Side-chain replacements in a minibinder against an Omp19 domain-containing protein

The target is an alkaline proteinase inhibitor/outer membrane lipoprotein Omp19 domain-containing protein from Devosiaceae: MKALLTPMLLCAAMGAAHAAPAQDQTAGLAGEYDLWEDFEGGRVCALTLTDEPTIGGDAAEGDEACIAQLGLDGDIFAWFTAEDGQLVLADAMRHVLVRFNLTGEGDYYAIRAEAGLENLVLSPR

The starting binder has 82 residues: QKRESRKEAIAARVDRILERILRKLGGSRAAMEEYLRIVEDEIRQFERDNPDGDDDDDDDEEEYYYFLRVLEEQLRDLLRQQ

Predicted complex (target, then binder):
């Protein structure tokens, strides 16, 4: 990762701890989520987006056995928001596993059809 | 007292992270060396962005820096055992 690519991310990670004075937009991203396949009967996996800083963003933790079945090319380790507003899940080596775009309904959506995979949704629980 | 609790929490977090990393990497020395380089780069970037670490009240920056340094030390110790 280029050092200048996400200066906003580093501030946001520190800002999460620093700005924890009840700011809705900032505080609303950390929390418990469902990570699920966007089709009837798809898998629904528990995922926690924490506010604990780590390599690559803030730590993300979840139901590893469930998540392993979603076709990600690695284990979820960290999350951050990119400059364009995407929510990104990354592994421990800073490799991007999936990028989500915020929808008009407040969920985050990842289109993976070009890779031959089911689309994913990240929804606050 | 609260500061001591924070350092204990950081140490526990490092332990959990290392456990996950070692499990994923399968004990590969080369993969651990690569991860150490990533941690070292993060430390250098942090030091570059925060060259003056005197007493501003940025406890969160100090906690992250402490976390990185503990992680680096533990990784170096593990690699030394090889």
């Amino acid at each position: 990762m280029k050092a200048l690519l996400t200066p906003m991310l580093l501030c946001a990670a520190m800002g999460a701890a620093h700005a924890a004075p009840a700011q809705d937009q900032t505080a609303g991203l950390a929390g418990e989520y469902d990570l699920w396949e966007d089709f009837e009967g798809g898998r629904v996996c528990a995922l926690t987006l924490t506010d604990e800083p780590t390599i690559g963003g803030d730590a993300a933790e979840g139901d590893e056995a469930c998540i392993a079945q979603l076709g990600l090319d690695g284990d979820i380790f960290a999350w951050f928001t990119a400059e364009d507003g995407q929510l990104v899940l990354a592994d421990a080596m800073r490799h991007v596993l999936v990028r989500f775009n915020l929808t008009g309904e407040g969920d985050y959506y990842a289109i993976r059809a070009e890779a031959g995979l089911e689309n994913l949704v990240l929804s606050p629980r | 007292q609260k500061r001591e609790s924070r350092k204990e929490a950081i140490a526990a977090r490092v332990d959990r992270i290392l456990e996950r990393i070692l499990r994923k990497l399968g004990g590969s020395r080369a993969a651990m060396e690569e991860y150490l380089r990533i941690v070292e780069d993060e430390i250098r970037q942090f030091e570059r962005d925060n060259p003056d670490g005197d007493d501003d009240d940025d406890d969160d920056e100090e906690e992250y820096y402490y976390f990185l340094r503990v992680l680096e030390e533990q990784l170096r110790d593990l690699l030394r055992q090889q």

The site is formed largely by target loops, where P53, I55, A92 and M93 join the strand residue F77 in a nonpolar surface, with charged E64, D75 and R94 nearby. Three binder helices meet it. All structures and binding effects here are predictions, not experimental findings. Each variant is made from and compared with the best design so far, called the template.

1. F67L shrinks a helix 3 residue that grazes target T54. Under this replacement, predicted binding is far worse. The variant cannot be placed reliably on the target. So slight a contact hardly explains this; the ring may instead support the binder's fold.

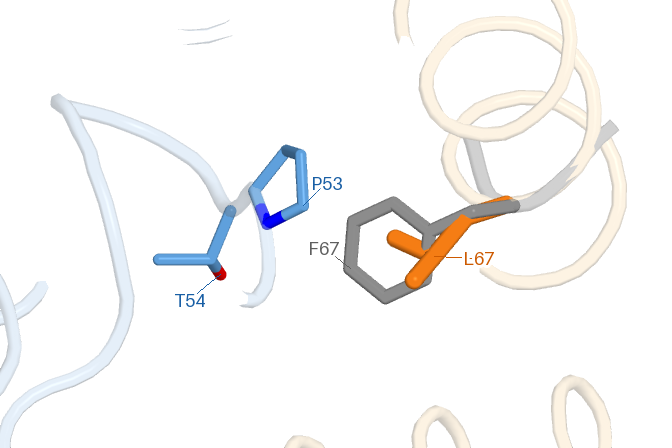
F67L overlaid on the earlier pose near target P53 and T54, with the old side chain gray, the new one orange and target residues blue. Dashes in these pictures mark polar contacts in a single prediction; the text follows the consensus of the predictions, so the two can differ.

2. A31K lengthens a helix 2 residue with no lasting target contact. The variant's modelled grip is about as tight as before. The lysine only brushes target M93, apparently too lightly to matter.

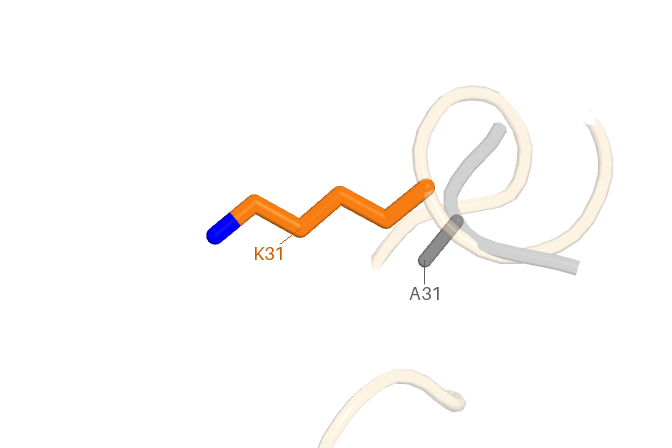
A31K, with no target residue close enough to draw.

3. S28D+D49E alters a loop serine and a helix 2 aspartate, neither in steady contact with the target. The predicted grip is thereby tightened, and this variant becomes the template. D28 stays clear and E49 just reaches target H18. Elsewhere, binder R13 and R20 gain hydrogen bonds to the backbone of target P53 and A60, respectively, and R20 meets target F77 as I17 leaves it. The benefit seems indirect and cannot be assigned to either replacement.

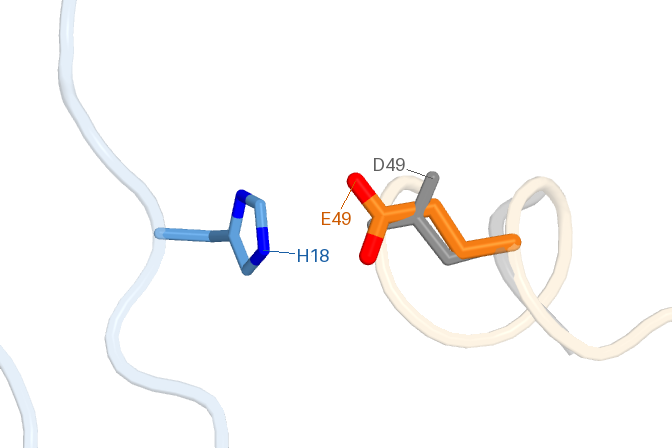
D49E near target H18, with the old binder overlaid on the new pose.

4. I21L+Q45D changes residues resting against target F77 and H18, respectively. Given this pair, the binder is expected to bind much as before. L21 keeps the F77 contact, suggesting that either aliphatic shape suits the ring, while D45 loses H18. The template stands.

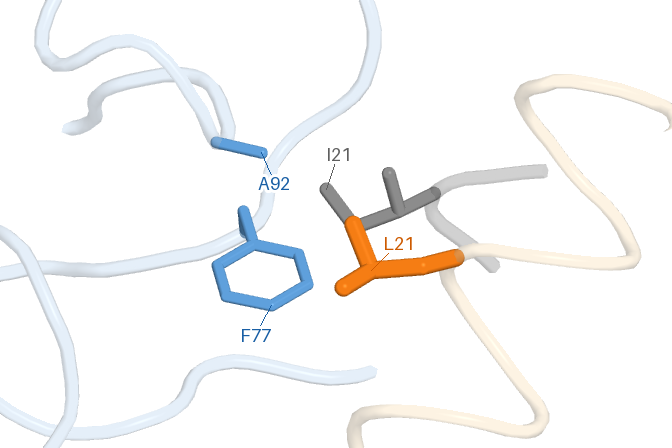
I21L with target F77 and A92.

5. L25V shortens a helix 1 residue at the fringe of target M93. Under L25V, computed binding is worse. Valine falls short of M93, the binder moves, and R13 loses its backbone hydrogen bond. Leucine's reach may help seat this helix.

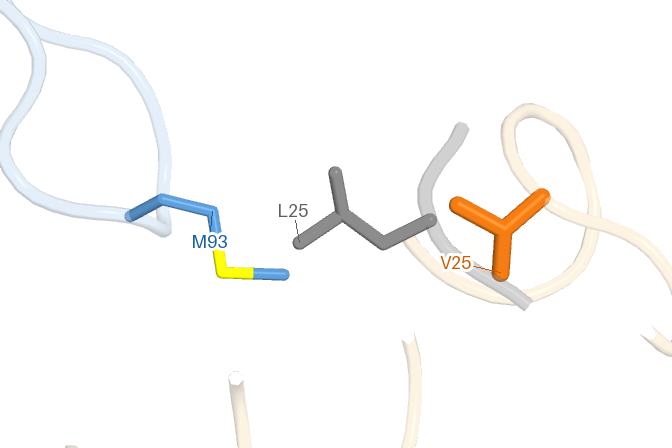
L25V beside target M93.

6. E42D shortens a helix 2 acid that lies against target H18 and I55 and pairs with target R94. The variant's predicted grip is essentially unchanged. D42 gives up the packing but keeps the salt bridge, so charge may matter more than length here.

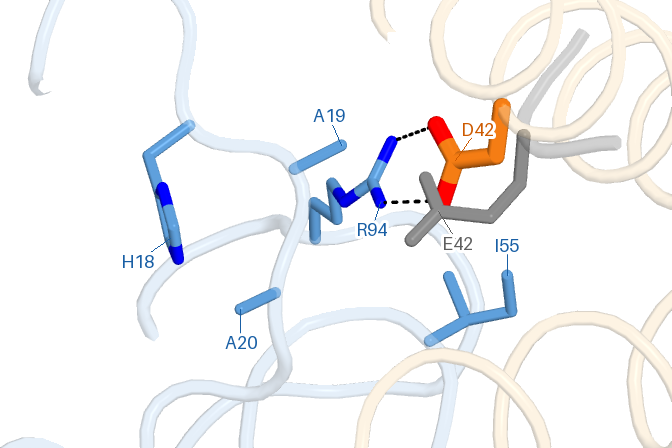
E42D with target H18, I55 and R94.

7. R13F+E49I replaces an arginine bonded to target E52 and the P53 backbone, and a glutamate skimming target H18. The modelled grip is thereby greatly loosened. No dependable binding arrangement emerges. Phenylalanine cannot supply arginine's charge or hydrogen bonds, a plausible cause, although E49I may contribute.

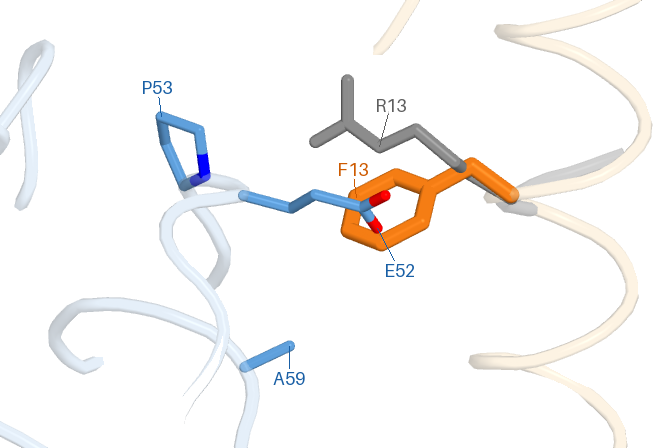
R13F overlaid on the earlier pose near target E52, P53 and A59.

8. R20K changes a helix 1 residue that hydrogen-bonds to the backbone of target A60 and I76, pairs with E64 and lies against F77. With lysine, the binder is predicted to bind far worse. Of these contacts only the salt bridge survives, and the binder is displaced. Charge alone appears insufficient: arginine's flat guanidinium group can bridge backbone carbonyls and lie along a ring.

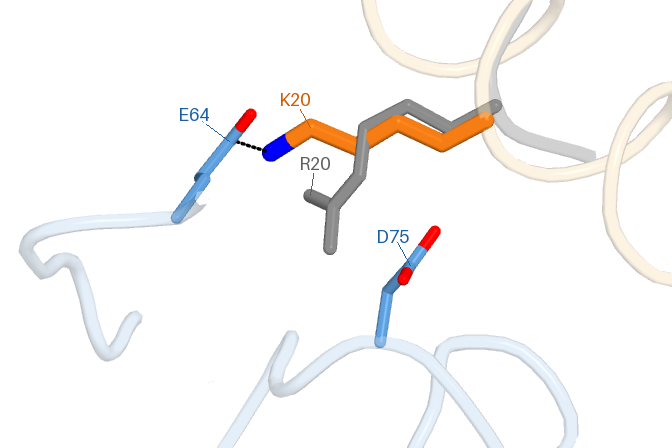
R20K near target E64 and D75, with the old binder overlaid on the new pose.

9. R16Y+E61D replaces the binder's R16, salt-bridged to target E52, and its E61, which has no steady partner. Under this pair, predicted binding is far worse. The complex becomes too uncertain to read. Loss of the charge pairing is a likely cause, but is not isolated.

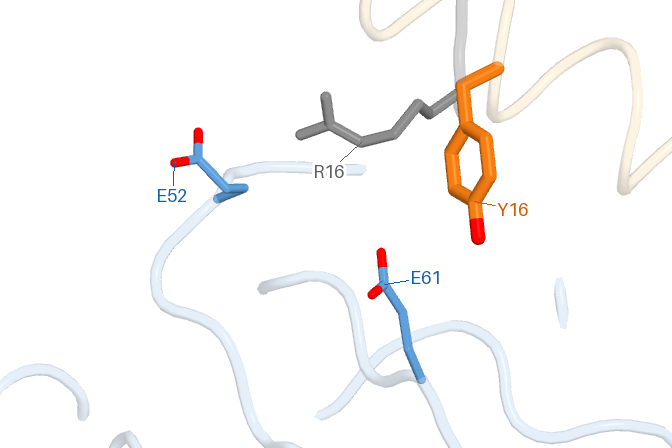
R16Y with target E52 and E61.

10. R13Y+K24E changes the arginine at target E52 and P53, and a lysine paired with target D75. The variant's computed grip is far looser. Its position on the target is unresolved. Tyrosine removes a positive charge and glutamate would face an acid, so either could be responsible.

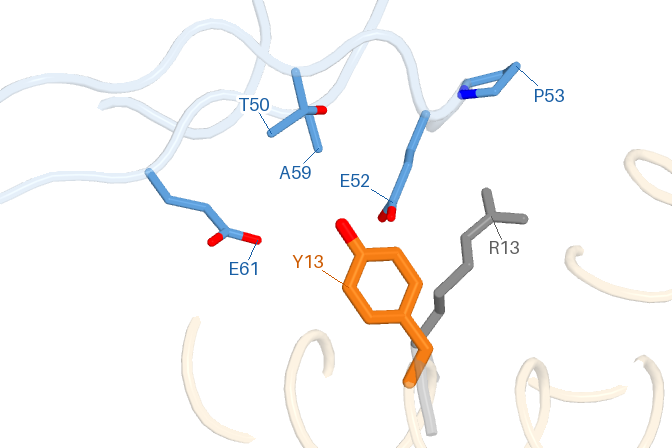
R13Y overlaid on the earlier pose near target E52, P53 and E61.

11. R23H+Y35L alters the salt-bridge partner of target E64 and the ring covering target A92 and M93. The predicted grip is thereby much weakened. No trustworthy complex results. Histidine is shorter and mostly neutral, and leucine covers less surface; their effects cannot be separated.

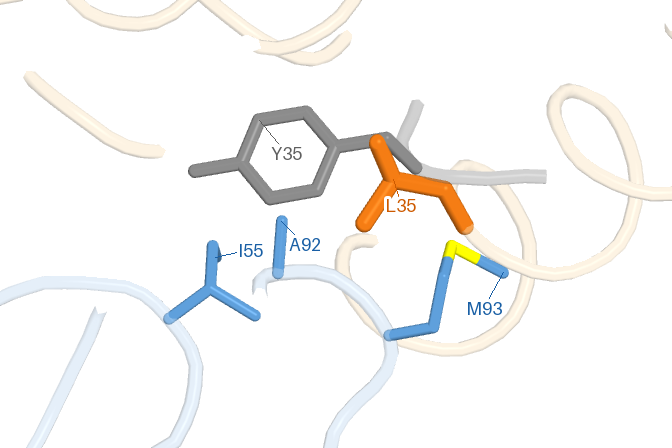
Y35L with target I55, A92 and M93.

12. I21V+Y35F trims the residue against target F77 and removes the hydroxyl from the ring over target A92 and M93. So modified, the binder is predicted to bind worse. F35 keeps its contacts and adds target I55, whereas V21 scarcely reaches F77. This points tentatively to valine being too small.

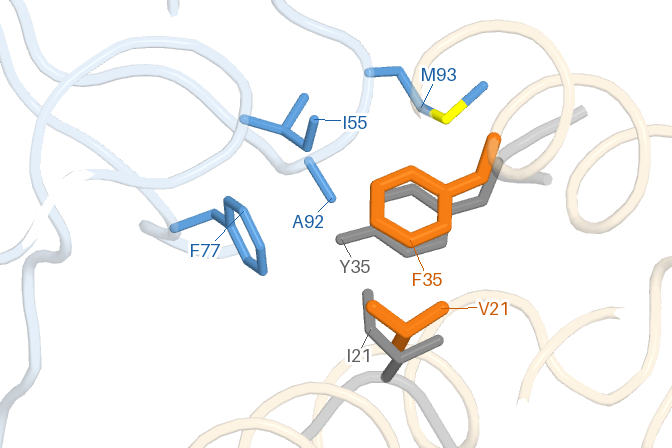
I21V+Y35F with target I55, F77, A92 and M93.

13. E49T replaces the helix 2 glutamate that grazes target H18. Under E49T, modelled binding is about the same. Threonine makes no lasting contact and the binder repositions, suggesting that the H18 contact contributes little. The template is retained.

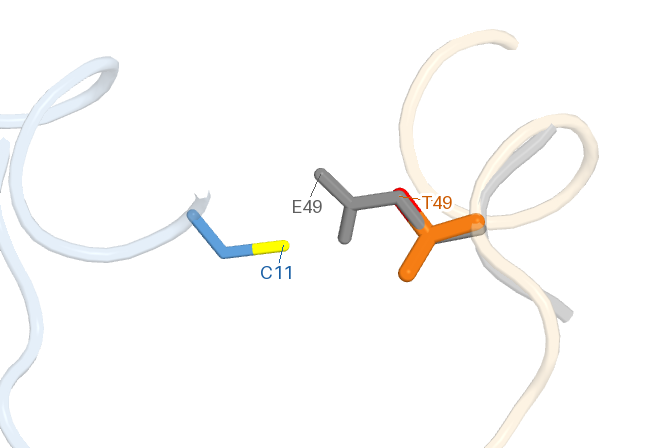
E49T near target C11, with the old binder overlaid on the new pose.

14. Q45K puts a positive charge where glutamine meets target H18. The variant's predicted grip is looser. K45 loses H18, while binder R13 parts from target E52 and P53, and R20 from target E64. These losses explain little, since the Q45D and E42D variants shed the same contacts between them without evident cost.

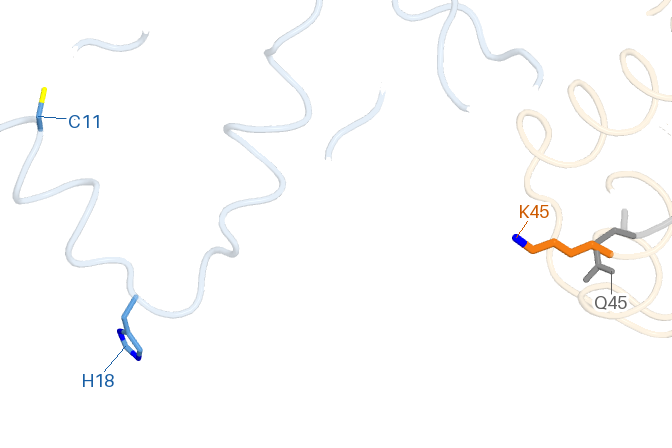
Q45K with target C11 and H18.

15. K24Q removes the charge from the helix 1 residue that touches and salt-bridges target D75. The computed grip is thereby greatly tightened, making this variant the template. Q24 stays against D75 and hydrogen-bonds to the target I76 backbone. The binder resettles, bringing I17, L25 and Y35 against target F77, M93 and I55, respectively, though R20 leaves target E64 and F67 leaves target T54. The backbone bond and added nonpolar packing probably outweigh the exposed salt bridges lost.

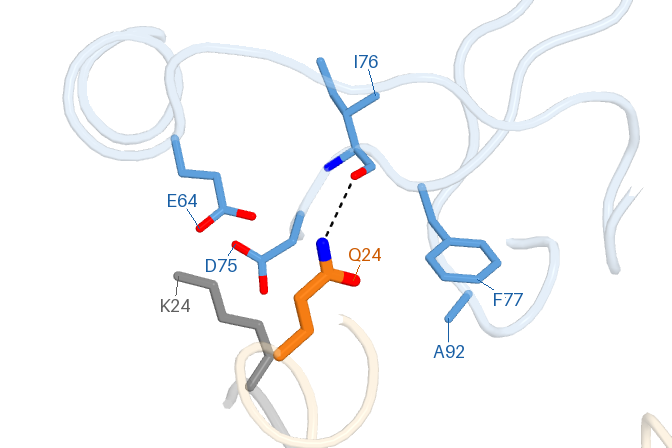
K24Q with target E64, D75, I76, F77 and A92.

16. R23K+E42R changes the partner of target E64 and the acid that touches target I55 and pairs with R94. Given both, the binder is expected to bind far worse. K23 keeps its salt bridge; R42 still touches I55 but loses the R94 pairing. Repulsion between the arginines is the likelier cause, though R23K is not tested alone.

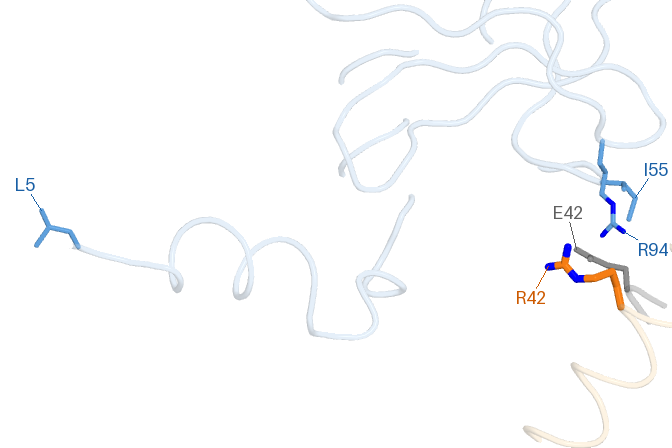
E42R with target L5, I55 and R94.

17. L25N+E61F replaces the leucine now against target M93 and a helix 3 glutamate away from the target. Under this pair, predicted binding is far worse. Neither new residue holds a contact, and binder I38 leaves target I55. As with L25V, losing leucine's reach may be costly, but E61F could share the blame.

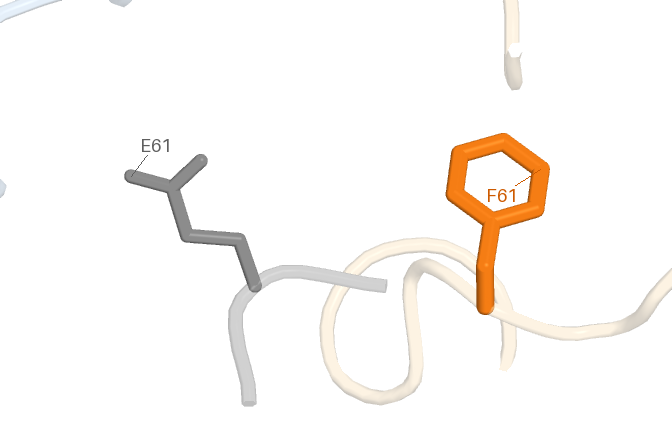
E61F, with the old binder overlaid on the new pose and no target residue close enough to draw.

18. Y35F alone removes the hydroxyl from the ring spanning target I55, A92 and M93. The variant's modelled grip is about as tight as the template's, and it is not adopted. F35 keeps I55 and A92 but loses M93. The hydroxyl seems dispensable, which supports I21V as the liability in variant 12, although the templates differ.

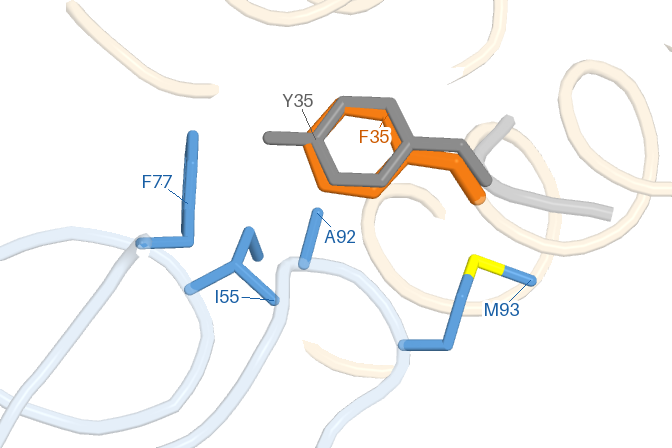
Y35F with target I55, F77, A92 and M93.

The best design is variant 15, carrying K24Q+S28D+D49E, with a confidently modelled interface and far better predicted binding than the start: QKRESRKEAIAARVDRILERILRQLGGDRAAMEEYLRIVEDEIRQFERENPDGDDDDDDDEEEYYYFLRVLEEQLRDLLRQQ

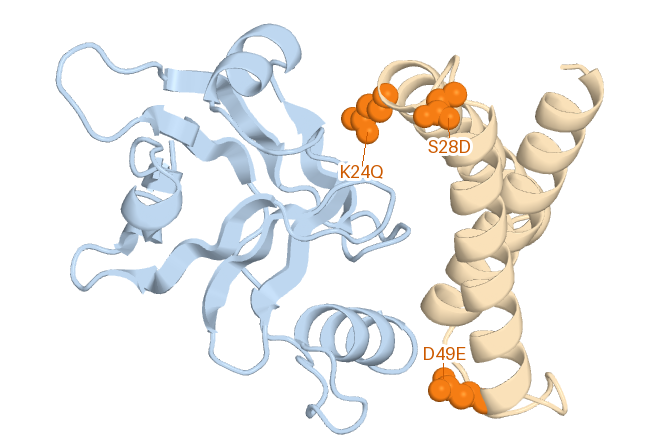
The final complex, with the target pale blue, the binder pale orange and side chains that differ from the start as orange spheres.

The predictions favor a binder that hydrogen-bonds to the target's backbone while covering its nonpolar surface. On helix 1, they favor arginine at 20 for target A60, I76 and F77, and neutral glutamine at 24 for target I76. Binder R13, R16 and R23 meet target P53, E52 and E64, respectively, and appear worth keeping, though each was replaced only in a pair.

For packing, they favor isoleucine or leucine at binder position 21 against target F77, leucine at 25 against target M93, and tyrosine or phenylalanine at 35 over target I55 and A92. Binder I17, I38, V39 and Y64 add untested contacts. Position 42 appears to need an acid facing target R94, while 31 and 49 accept some polar alternatives.

The predictions argue against lysine at 20 or 45, valine at 25 and leucine at 67. Less certainly, they disfavor aromatic residues at 13 or 16, valine at 21 and a positive charge at 42.